Designing a minibinder against the sulfur transferase LarE

A leucine in a loop just past the end of a strand is the landmark of this site on LarE, an ATP-dependent sacrificial sulfur transferase from Archaeoglobi. A 63-residue minibinder surrounds it with both backbone and side chains. All structures and binding outcomes here are computed predictions, not measurements.

Target sequence: MQSLIGLMRPETGKKLENLNHFIQQFEKVLIAFSGGVDSSTLAAVCSNAGVEVLAVTVLSSVSPRREMEEAKRIAEELGVRHEFLKIDLMDEDFRRNDENRCYYCKRRVLSALVEEAKKRGIEVVLEGTNASDLSDHRPGYRAVRELDGVNSPWVEFGITKEEIREIARSMGYSFHDKPSMACLASRIPFGIEIDEEKLKMVDEAEEAVIELAGVKQVRVRNYDGVAVVEVAGDELRKLLNCAEKVRDKLKKIGFRAVLIDLEGYRSGKRLFKF

Starting binder: MKITKEEIKDFVIFGLLFPDGLSASEANEALDIYEENKGKISKDSREELFEKSIKFVPKEVKR

The leucine is Leu262, and every residue numbered above 200 likewise belongs to the target, the rest to the binder. A binder loop runs along the target strand, hydrogen-bonding backbone to backbone from Gly15 to Leu262 and from Leu17 to Ile260. The binder's second helix covers Leu236, Arg237, Leu240 and Asn241, while its third faces Asp261 and Glu263. Each design is compared with the parent sequence, the best found up to that point.

Phe18Trp/Tyr34Arg makes the modelled interaction much weaker. Phe18, in the loop, packs on Leu259, whereas tryptophan lies against Arg247. In the second helix, Tyr34 rests on Leu262 and Glu263, while arginine packs only on Leu262 and hydrogen-bonds to its backbone. The binder shifts and loses its backbone pairing with the strand, though neither substitution can be blamed alone.

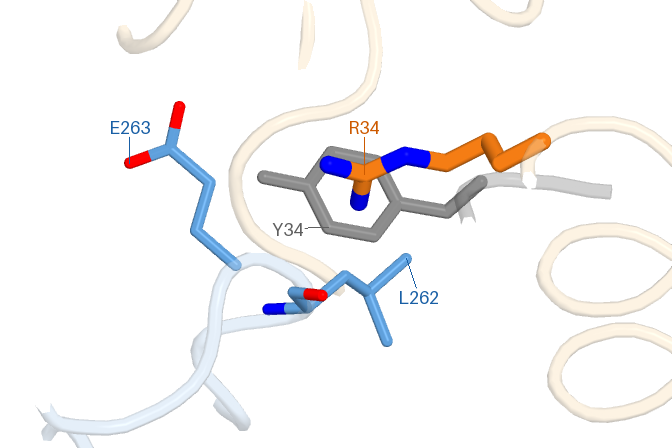
Tyr34Arg near Leu262 and Glu263, with the old binder laid onto the new pose, the old side chain gray, the new one orange and target residues blue. Only one of the repeated predictions is pictured each time, with dashes for its possible hydrogen bonds; the text counts only contacts that most of the models share.

With Arg46Phe, the modelled interaction is also much weaker. Arg46, in the third helix, forms salt bridges with Asp261 and Glu263, and with phenylalanine there the binder cannot be placed reliably. An uncharged ring is presumably a poor partner for these carboxylates.

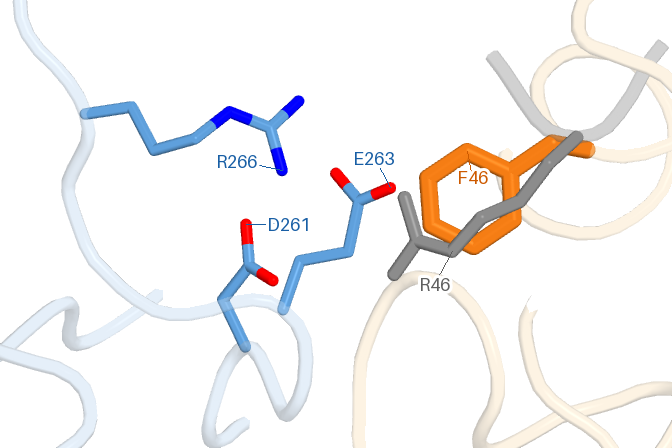
Arg46Phe with the target's Asp261, Glu263 and Arg266.

Ile54Asn weakens the modelled interaction. Further along that helix, isoleucine packs on Tyr223 and Phe274, but asparagine finds no lasting contact and the binder moves. These aromatic rings seem to need a hydrophobic partner.

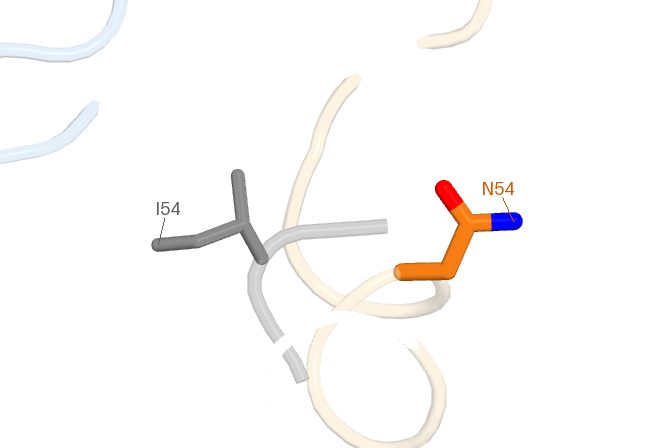
Ile54Asn, with the old binder laid onto the new pose and no target residue near enough to draw.

The modelled interaction gets weaker with Phe18Met/Phe50Pro. Methionine keeps the contact with Leu259, but proline gives up the packing of Phe50 on Asp261. The binder shifts, and Ile54 leaves Tyr223 and Phe274. Proline may distort the third helix, although the two substitutions are not separated.

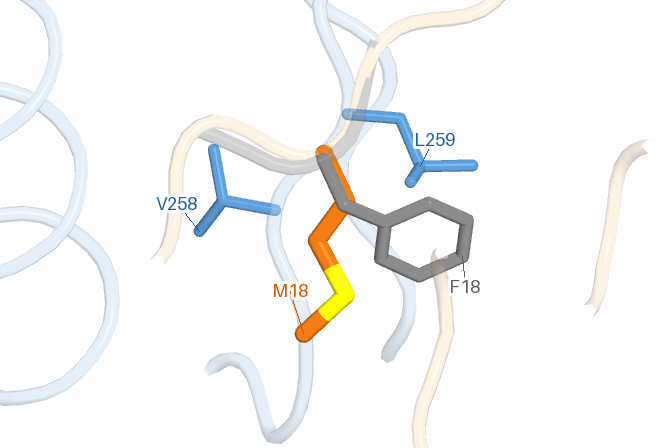
Phe18Met beside the target's Val258 and Leu259.

Phe50Lys makes the modelled interaction stronger. Where phenylalanine merely lies against Asp261, lysine forms salt bridges with both Asp261 and Glu263. Arg46 gives up its bridge to Asp261, and Ile54 gains packing on Val228. Matching the acidic patch apparently outweighs the like charges that come together, Lys50 with Lys269 and Glu47 with Glu263. This design becomes the parent sequence.

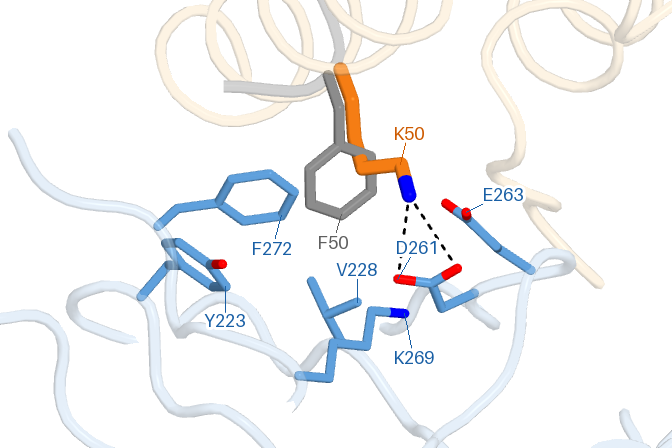
Phe50Lys among the target's Asp261, Glu263, Lys269 and Phe272.

Asn28Asp gives a weaker modelled interaction. From the second helix, asparagine hydrogen-bonds to Arg237 and Asn241, and aspartate trades those bonds for a salt bridge with Arg237. That arginine already has Asp32 as a partner, so an amide that can both donate and accept hydrogen bonds may be worth more than another charge.

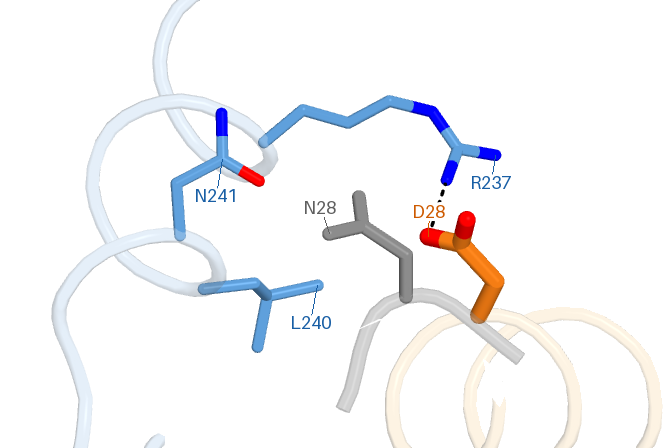
Asn28Asp with the target's Arg237, Leu240 and Asn241.

After Pro19Val, the modelled interaction is much weaker. Proline, in the loop, packs on Ala243 and Arg247. Valine leaves Ala243, packs on Arg247, Val258 and Ile260, and adds backbone hydrogen bonds with Arg247 and Val258, while Asp20 stops packing on Arg247. The richer contacts do not explain the result. Perhaps the proline ring holds the loop in a useful shape.

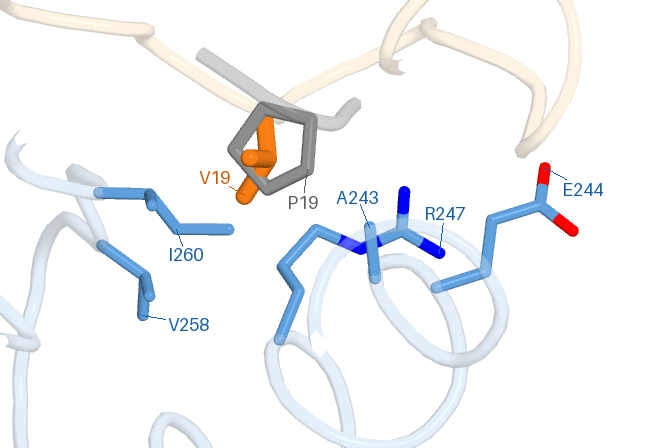
Pro19Val with the target's Ala243, Arg247, Val258 and Ile260.

Pro19Ile leaves the modelled interaction weaker than that of the parent sequence. Isoleucine makes the same new contacts as valine and also keeps Ala243, but Asp20 loses its salt bridge with Arg247. Both replacements disturb the neighbouring aspartate, which fits the idea that proline positions the loop.

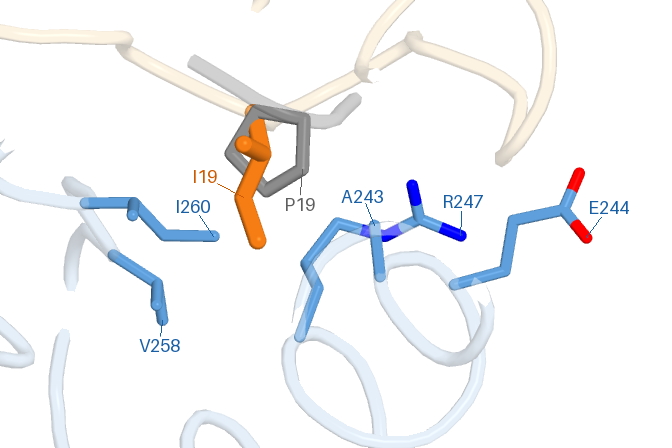
Pro19Ile with the target's Ala243, Arg247, Val258 and Ile260.

For Leu16His/Leu17Gln, the modelled interaction is much weaker. Leu16 packs on Leu259, and Leu17 packs on Leu262 while pairing with the Ile260 backbone. Histidine only grazes the target and glutamine holds no contact. The loop slips out of register, with Val12 and Phe14 taking over the backbone pairing, plausibly because polar side chains suit this hydrophobic stretch poorly.

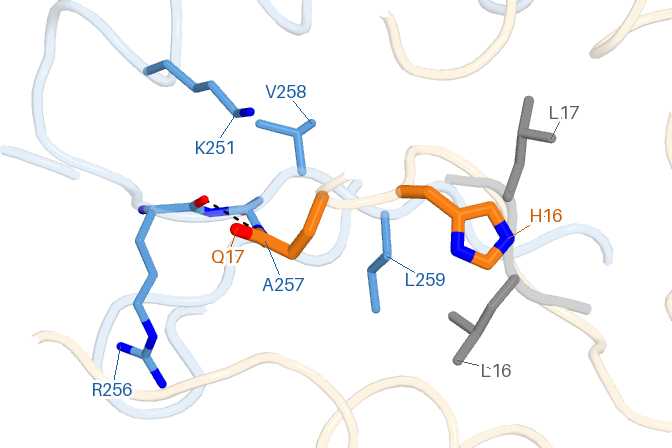
Leu16His/Leu17Gln near the target's Lys251, Val258 and Leu259, with the old binder laid onto the new pose.

Ala24Tyr weakens the modelled interaction greatly. Both side chains pack on Asn241 from the second helix, and elsewhere Val12 loses its contact with Leu262. So small a change in contacts says little, but the large ring may crowd the closely approaching helices.

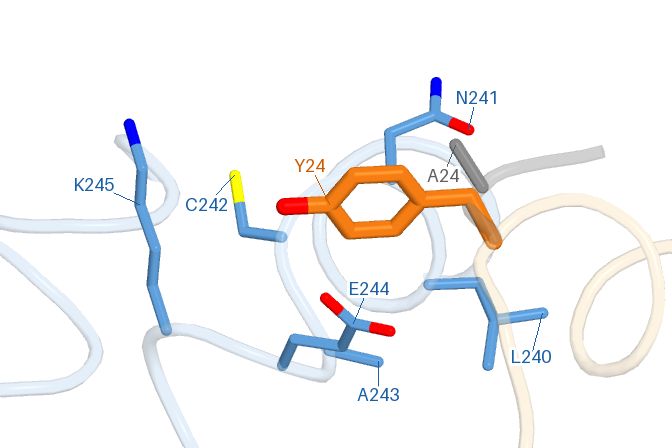
Ala24Tyr beside the target's Leu240, Asn241 and Glu244.

Leu16Val/Asp20Asn yields a weaker modelled interaction. Valine still packs on Leu259, but asparagine replaces the salt bridge to Arg247 with a neutral hydrogen bond, and Lys50 loses its bridge to Glu263. The missing charge pairs are a plausible cause, though the shorter valine may also contribute.

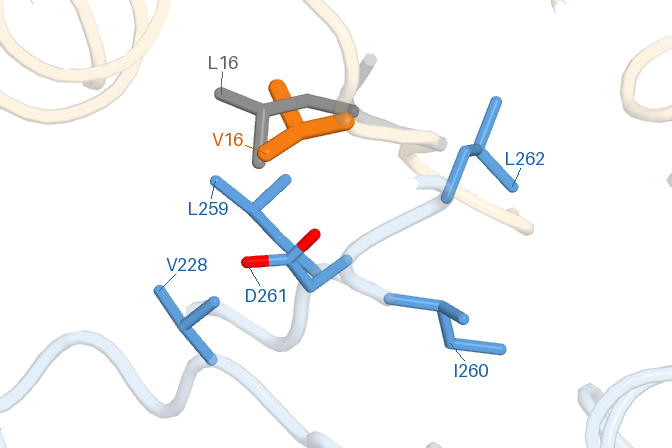
Leu16Val with the target's Val228, Leu259 and Asp261.

Leu16Ile/Lys59Thr leaves the modelled interaction about the same, and the parent sequence is kept. Isoleucine packs on Leu259 as leucine does. Lys59, near the binder's end, only brushes Arg256 in the parent sequence, and threonine has no stable contact, so little seems to be at stake there.

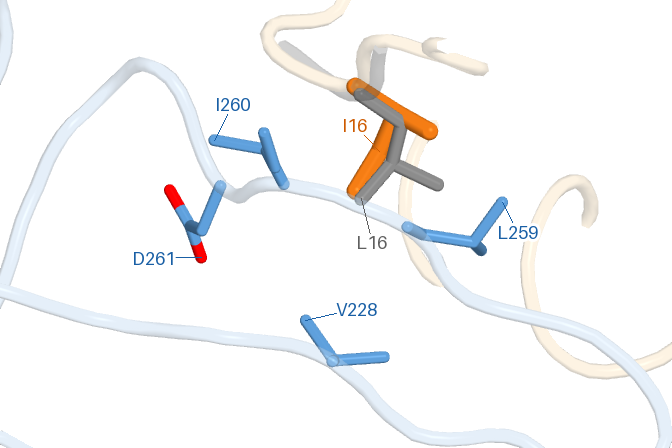
Leu16Ile with the target's Val228, Leu259 and Asp261.

The modelled interaction becomes much weaker with Leu17Lys/Ala30Arg. Lysine loses both the Ile260 backbone bond and the packing on Leu262, and arginine makes no lasting contact where Ala30 just reaches Leu262. The binder shifts, and Val12 again takes over the Leu262 backbone bond from Gly15. Either long, charged side chain could be unwelcome beside that leucine.

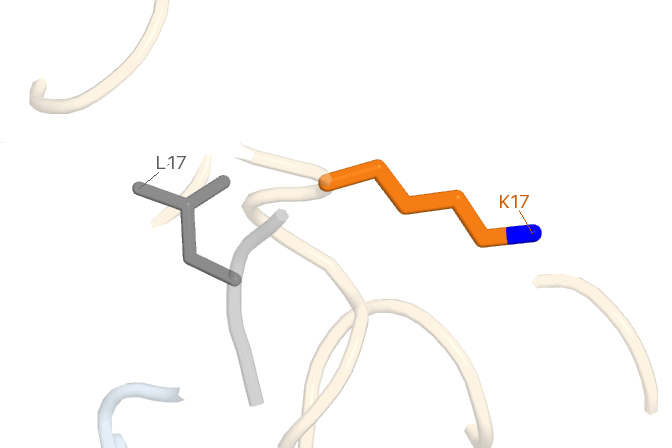
Leu17Lys, with the old binder laid onto the new pose and no target residue within drawing range.

Gly21Lys makes the modelled interaction weaker. This loop glycine lightly touches Glu244, and lysine, instead of pairing with that acid, merely skims Arg247. Such faint contacts explain little, but the loop may need the backbone freedom of glycine.

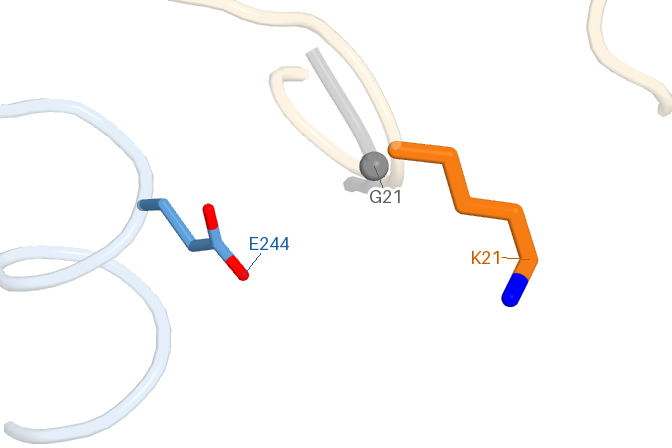
Gly21Lys beside the target's Glu244.

With Tyr34Phe/Glu51Lys, the modelled interaction gets stronger. Phenylalanine keeps the packing on Leu262 and Glu263 without the hydroxyl. In the third helix, Glu51 only grazes Phe274, and lysine is similarly distant from Phe272, Lys273 and Phe274, while Lys50 gains packing on Glu263. A more hydrophobic ring or a more positive helix near the acidic patch could help, but their effects cannot be separated. Both substitutions join Phe50Lys in the parent sequence.

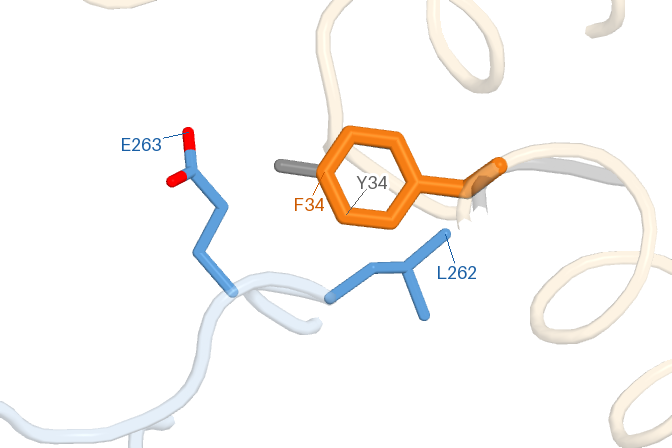
Tyr34Phe against the target's Leu262 and Glu263.

Leu17Val produces a much weaker modelled interaction. Valine retains the backbone bond to Ile260 and the contact with Leu262, and even adds packing on Ile260. The contacts do not account for the drop, but a shorter side chain, branched next to the backbone, may fill this space less well than leucine.

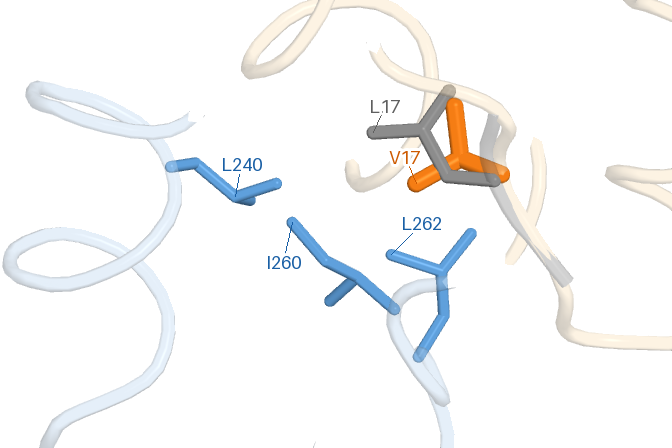
Leu17Val among the target's Leu240, Ile260 and Leu262.

Pro19Val, now in the updated parent sequence, makes the modelled interaction weaker. Proline here packs on Ala243, Arg247 and Ile260. Valine keeps all of these and adds packing on Val258 and backbone hydrogen bonds with Arg247 and Val258. Once more, extra contacts fail to compensate for what is probably a loss of loop rigidity.

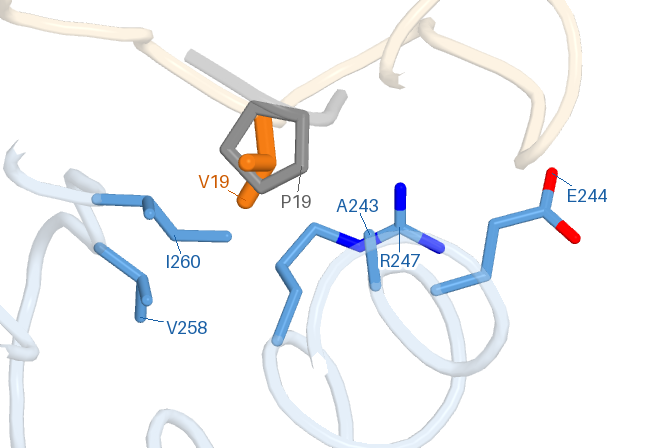
Pro19Val in the updated parent sequence, with the target's Ala243, Arg247, Val258 and Ile260.

Ala24Ser leaves the modelled interaction essentially unchanged and is not adopted. Serine packs on Asn241 like alanine and adds a hydrogen bond to its backbone, with no evident benefit. Taken with the tyrosine result, this suggests that small size matters more here than polarity.

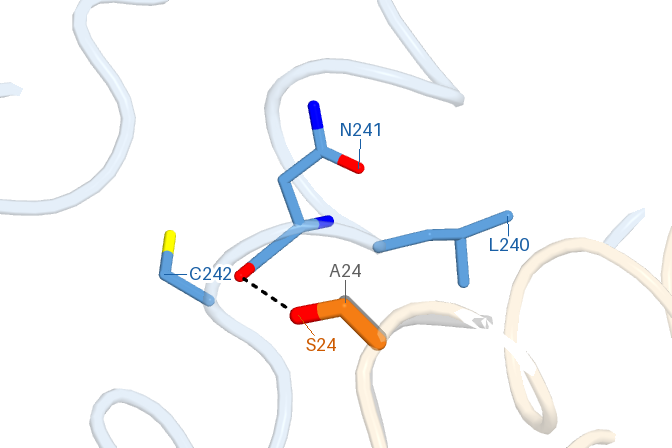
Ala24Ser beside the target's Leu240, Asn241 and Cys242.

The best design overall carries Tyr34Phe/Phe50Lys/Glu51Lys. Its interface is confidently predicted, and its modelled interaction is much stronger than that of the starting binder.

Final binder: MKITKEEIKDFVIFGLLFPDGLSASEANEALDIFEENKGKISKDSREELKKKSIKFVPKEVKR

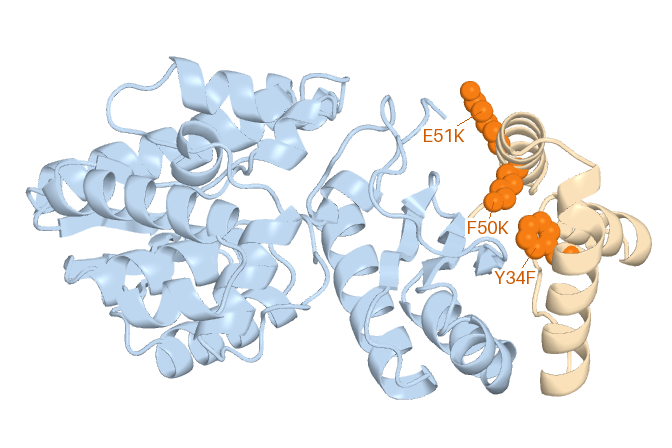
The whole final complex, with the target pale blue, the binder pale orange and side chains that differ from the start as orange spheres.

For this target, the predictions favor a loop paired with the backbone of Ile260 and Leu262, with leucine or isoleucine at binder position 16, leucine at 17, phenylalanine at 18, proline at 19 and glycine at 21. Asp20 is best left to pair with Arg247. The second helix suits a small residue at 24, asparagine at 28 and an aromatic ring at 34, with Leu31 and Asp32 meeting the target's leucines and Arg237 throughout, though untested. The third helix should offer positive side chains at 46 and 50 to Asp261 and Glu263, and a hydrophobic one at 54 to Tyr223 and Phe274. Lysine at 51 is supported only together with Phe34. The predictions argue against polar or shorter side chains at 17, bulk at 24, proline within the third helix, and giving up Pro19 for the sake of extra contacts.